Scientist: What surface does this 66-residue minibinder cover on its target, a bacterial YkgJ family cysteine cluster protein?

The target reads: MKKPFKYSNTPLSIHQKIEIAQTLYKNRRNEFISNPYINNLLEKLREKIDITRKALFKSGIFAICKHCDEEGGSCCGAGIENRYDVVLLLINLLLGVSLPEKRFESKSCFFLNKNGCTLAARHDLCVNYLCSKIKESLTLDEIIKVQTLAGDELDTLFLVHETIKKFIRY

The starting binder reads: SNEVELWLDPEEKELEVYHGGKVLVIRLDDEKEIEDLYDTFRFFLAENDQEESLRLIYEKVYEIQN

Structure prediction before any mutation:
Amino acid sequence: MKKPFKYSNTPLSIHQKIEIAQTLYKNRRNEFISNPYINNLLEKLREKIDITRKALFKSGIFAICKHCDEEGGSCCGAGIENRYDVVLLLINLLLGVSLPEKRFESKSCFFLNKNGCTLAARHDLCVNYLCSKIKESLTLDEIIKVQTLAGDELDTLFLVHETIKKFIRY
Amino acid sequence: SNEVELWLDPEEKELEVYHGGKVLVIRLDDEKEIEDLYDTFRFFLAENDQEESLRLIYEKVYEIQN
């Protein structure tokens, strides 16, 4: 039985991107896992994500964002998920994240639940954004520190992203 | 408009690429290999604009056939 896939000039939905990422993960995960270079990069990425998260926690940014979300002012609005490509979703699967089958809250990003973003590896926009509430609460030194660590995480993510993209291509 | 369609027949180990009234037909010896190629072409179409996707698809087919 033929399985049609149809491309159009309209961007793919988040559901379609998740489906493609899930299929790649199911069919090819052993290829990624058995590659020592990809595994090394994934492990470095895990470490960088953890370092950034610890800095965000220590600086109080998570508490600010949680309070803002509880008041309905979250910056993670519906539509932010459209920034996520198939490779970035696949990276999250490889990091052990389960991708949701449906949106948790209609006015929020597809990946945002009550406990925050469910993704480990996040888009540049999501990792780098510091709203005015955060900027008012942190010293300049704290902002520079957080942004430096985020930059290092994103540099590592770029390497992982491009390595996997090339690996799938060939 | 000028959509790209992929049609996979795993039993016949056949993948068809439709664009602009033309069809490109690929046959391989192994069901998993044709399924992997289908998933690769879906990936190309998902991550690139149409012109780049078609270029990658044609390049990949040429590599397979040569």

Colleague: The site spans the target's N-terminal strand and neighbouring helices and loops, though the starting binder has no reliable placement. All structures and outcomes here are computed, not measured.

Scientist: Were the binder to carry K60L, how would it fare against the start, our baseline?

Colleague: Likely on par, so K60 stays. The leucine, in the binder's second helix, only grazes target R169.

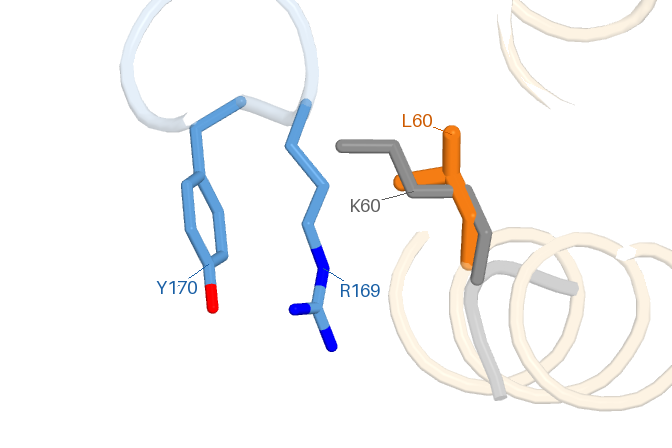
K60L near target R169 and Y170, with the old side chain gray, the new one orange and target residues blue. In every panel, a dashed line is a polar contact in that particular model; the discussion ignores those that don't recur across predictions.

Scientist: After A46E, does binding go down?

Colleague: Yes, it is predicted to, so A46 stays in the first helix. Neither version settles into a dependable pose, leaving the loss unexplained.

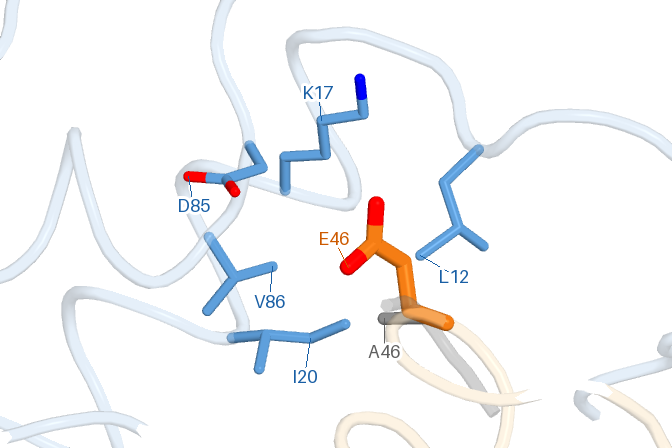
A46E among target L12, K17, I20, D85 and V86.

Scientist: Is the binder worse after E5Q?

Colleague: No, predicted binding is about the same. The glutamine, on the first strand, rests against target K6 without evident benefit, and the baseline stands.

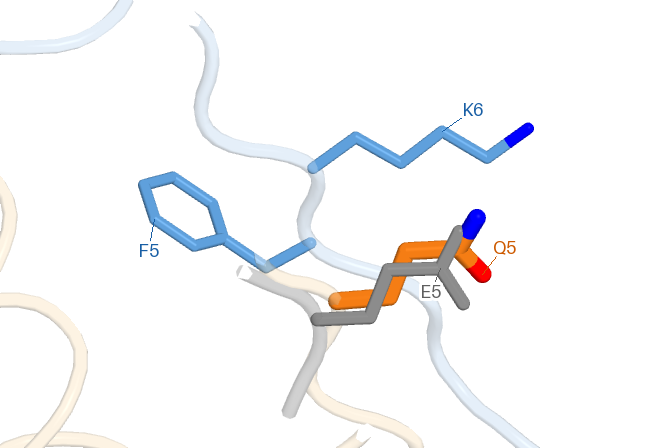
E5Q beside target F5 and K6.

Scientist: I need something at least as good as the baseline. Does D36R clear that bar?

Colleague: Yes, it is predicted to surpass it by far, and becomes the baseline. The binder now has a defined pose. From the first helix, R36 forms a salt bridge with target E31 and a hydrogen bond to the backbone of target Y170. It also lies against target R28, despite their like charges. Arginine's reach and positive charge plausibly suit partners that aspartate would repel or miss.

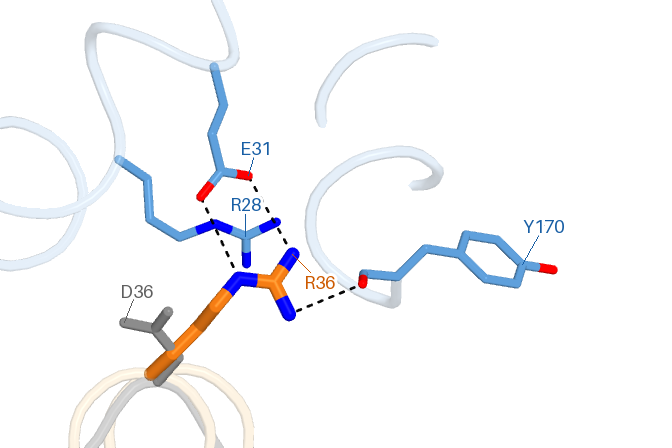
D36R with target R28, E31 and Y170.

Scientist: Is the binder improved by W7I?

Colleague: It appears not; predicted binding is level, and W7 stays. This first-strand tryptophan touches target K2 and P4, while isoleucine reaches only K2. The variant also loses binder E16's salt bridge to target K2, binder Y38's hydrogen bond to the target P4 backbone, and binder Q50's contact with target Y7, at no apparent cost.

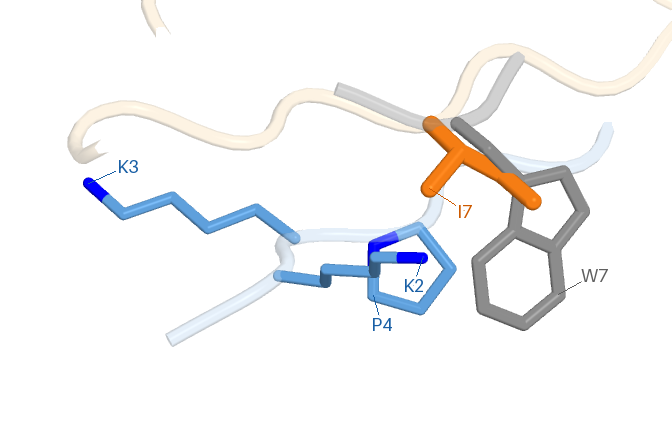
W7I alongside target K2, K3 and P4.

Scientist: Does binding survive L6D intact?

Colleague: No, it weakens in the prediction, so L6 stays. That leucine both pairs backbones with target F5 and packs against it. Aspartate keeps the backbone bond but trades the packing for contact and a hydrogen bond with target Y7. Binder E5 gains a salt bridge to target K6, yet binder Y38 loses its bonds to the target backbone. Strand pairing here seems to need hydrophobic support.

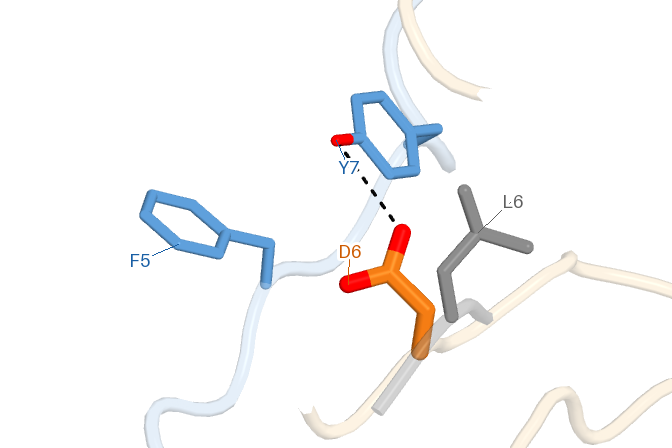
L6D with target F5 and Y7.

Scientist: How would a variant carrying F43D fare?

Colleague: Likely far worse than the baseline, so F43 stays. Its ring extends from the first helix to nestle among target L24, V86, V87, K165 and I168. With aspartate, the binder has no trustworthy placement, probably because a small charged group cannot replace a ring in this mostly greasy patch.

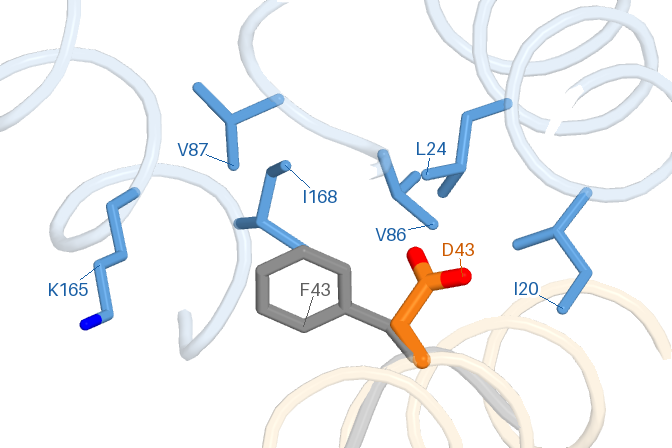
F43D, laid onto the earlier design's pose, among target I20, L24, V86, V87, K165 and I168.

Scientist: Does binding drop after E16M?

Colleague: No, it is expected to stay level, and the baseline holds. The second strand loses its salt bridge to target K2, and methionine finds no lasting partner. A new bridge from binder E35 to target K3 may compensate.

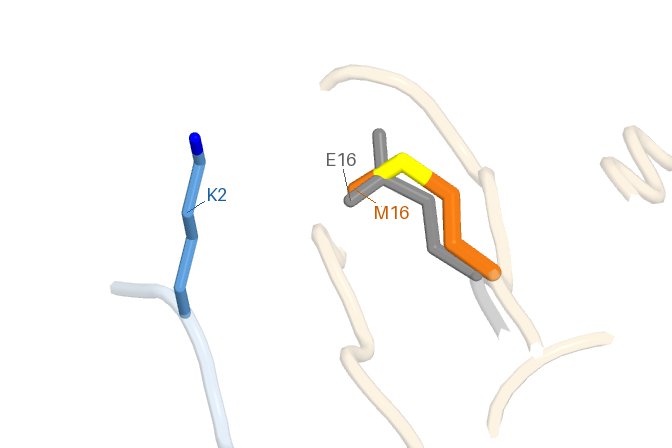
E16M near target K2.

Scientist: Is it a worse binder after L45F?

Colleague: No, it is predicted to bind better, and L45F joins the baseline. Both side chains reach from the first helix to target F5 and Y7, but a larger, flat ring may fit those aromatics more closely. Elsewhere, binder E3 gains a hydrogen bond to target S8, while binder Y38 and E47 lose, respectively, a bond to the target K3 backbone and contact with target V86.

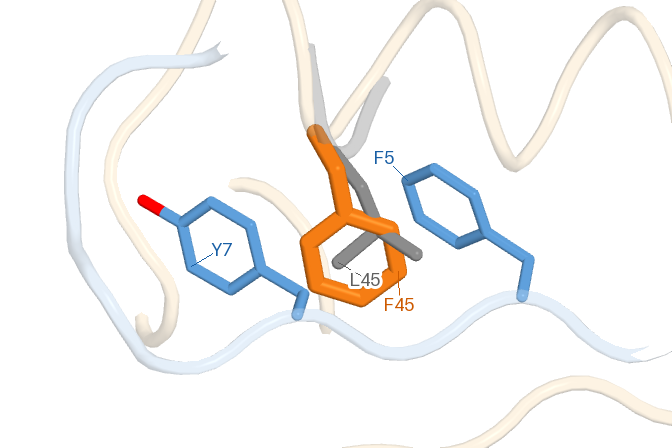
L45F beside target F5 and Y7.

Scientist: Does R42A at least match that baseline?

Colleague: No, the prediction falls far short, so R42 stays. This first-helix arginine lies against target F5 and I20 and forms a salt bridge with target E19. Alanine keeps only the F5 contact. Losing both reach and charge presumably outweighs a new hydrogen bond from binder T40 to target R28.

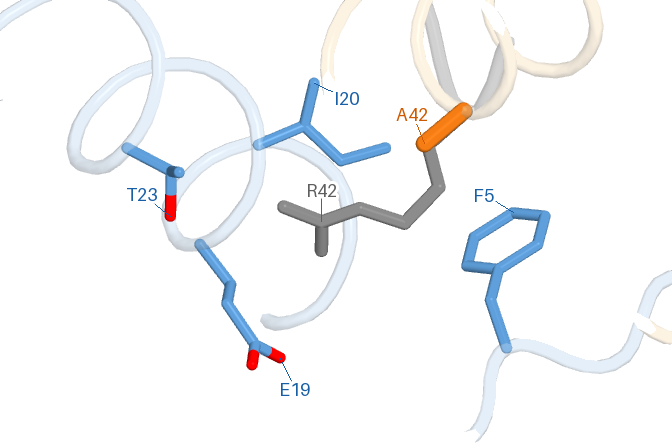
R42A with target F5, E19, I20 and T23.

Scientist: Does A46V improve the binder?

Colleague: It appears not; computed binding worsens, and A46 stays. Alanine just brushes target L12, I20 and V86, whereas valine presses on L12 and V86. Binder T40 gains a bond to target R28 and binder E3 loses its bond to target S8, so the added bulk may shift the binder.

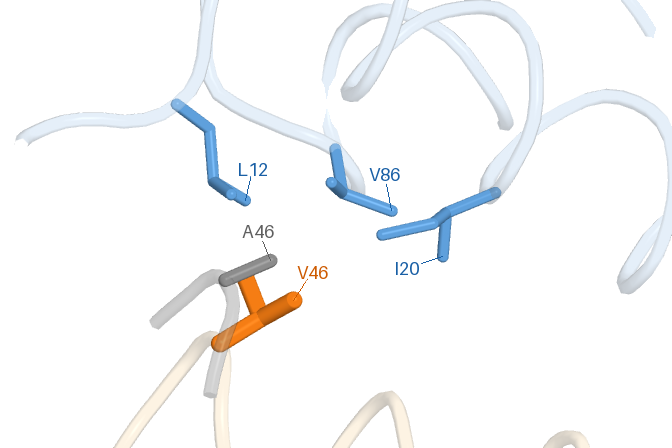
A46V among target L12, I20 and V86.

Scientist: Does binding survive W7I on the present baseline?

Colleague: Yes, and it is predicted to improve, so I7 is kept. Again the side chain gives up target P4 and retains target K2. This time binder Y38 regains its bond to the target K3 backbone, while binder D39 loses touch with target T23. Only L45F separates the two backgrounds, suggesting that this swap's value depends on how the rest of the binder sits.

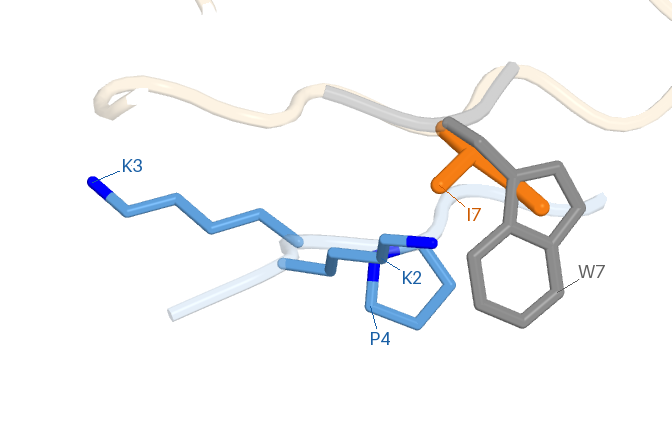
W7I next to target K2, K3 and P4.

Scientist: Were the binder to carry R42Q, how would it compare?

Colleague: Likely worse, so the baseline stands. Glutamine preserves the packing against target F5 and I20 but forms no salt bridge with target E19, which points to the charge mattering.

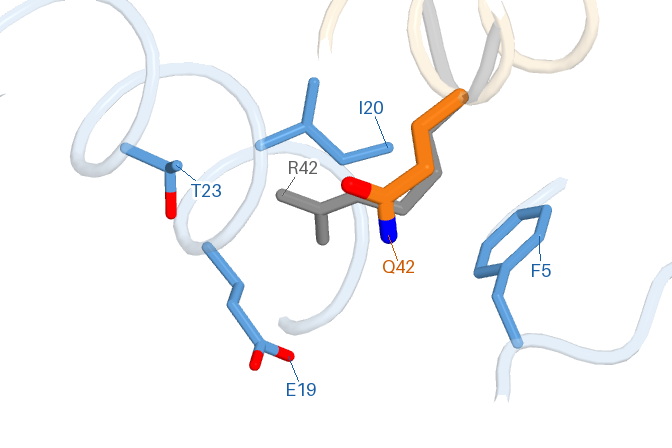
R42Q with target F5, E19, I20 and T23.

Scientist: After Q50R, does binding go down?

Colleague: No, modelled binding goes up, and R50 enters the baseline. In the second helix, glutamine and arginine both lean on target Y7. The new contact is a salt bridge between binder E47 and target K165, so the benefit may be indirect.

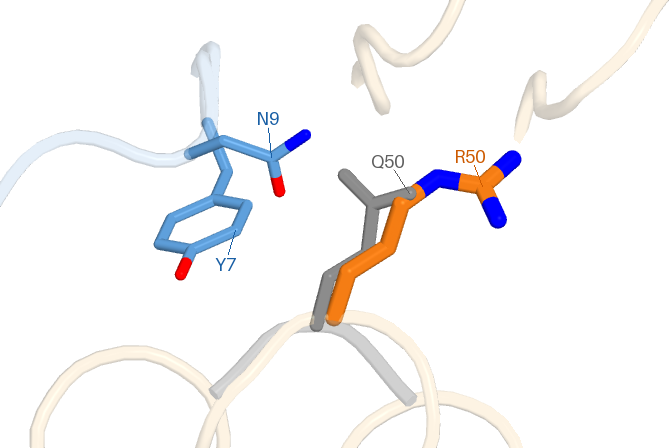
Q50R near target Y7 and N9.

Scientist: Is the binder worse after R42I?

Colleague: Yes, predicted binding is worse, and the swap is dropped. Isoleucine still touches target F5 and I20, but lacks arginine's salt bridge to target E19 and the hydrogen bond it now makes to target T23. Binder E3 also lets go of target S8, and binder E47 loses its bridge to target K165. Hydrophobic contact alone seems insufficient.

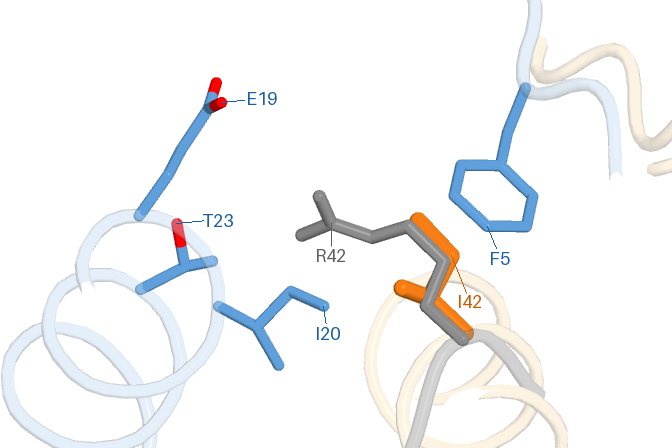
R42I with target F5, E19, I20 and T23.

Scientist: Does R42E clear the bar the baseline sets?

Colleague: No, it is predicted to fall far short, so R42 stays. Packing on target F5 and I20 persists, but the links to target E19 and T23 vanish, and E19 probably repels the glutamate. Binder E3 loses its bond to target S8, and binder E47 trades its bridge to target K165 for a bond to the target V86 backbone.

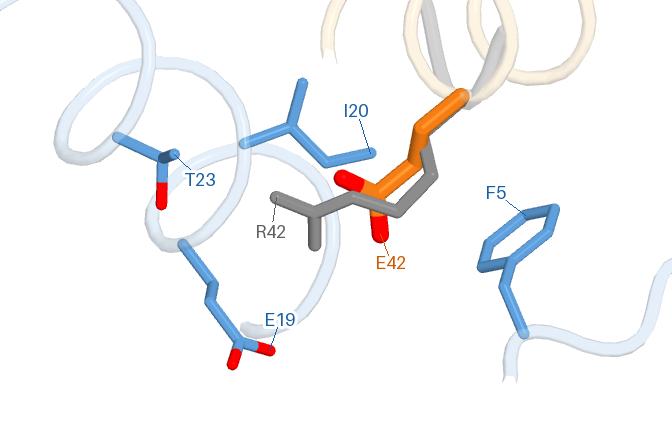
R42E with target F5, E19, I20 and T23.

Scientist: Which design comes out best overall?

Colleague: W7I+D36R+L45F+Q50R, which has a confidently modelled interface and is predicted to bind far better than the start.

Its sequence is: SNEVELILDPEEKELEVYHGGKVLVIRLDDEKEIERLYDTFRFFFAENDREESLRLIYEKVYEIQN

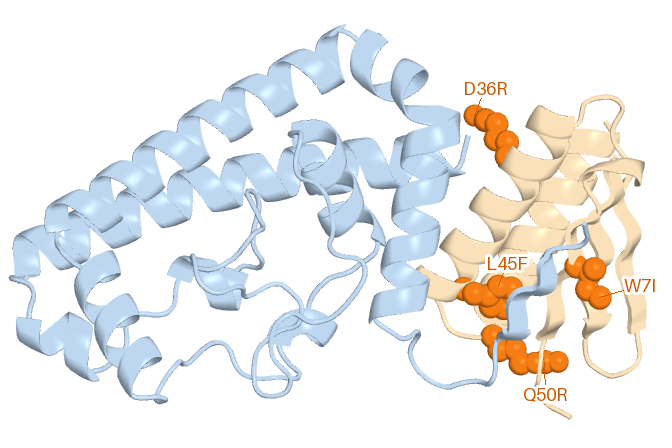
The whole final complex, with the target pale blue, the binder pale orange and side chains that differ from the start as orange spheres.

Scientist: So what does this target want from a binder?

Colleague: The predictions favor a strand that pairs with the target's own, binder V4, L6 and L8 bonding backbone to backbone with target Y7, F5 and K3. They also favor hydrophobic cover: binder L6 on target F5, an aromatic at binder position 45 against target F5 and Y7, and binder F43 on target V86, V87 and I168.

Around that core, they favor arginines, with binder R36 reaching target E31, and binder R42 combining packing with a bridge to target E19. Binder R50 helps for less certain reasons, and binder I7 helps only in the background containing F45.

On the binder, they disfavor aspartate at 6 or 43, enlarging A46 to valine or glutamate, and every replacement tried for R42, especially cutting it back to alanine or reversing its charge.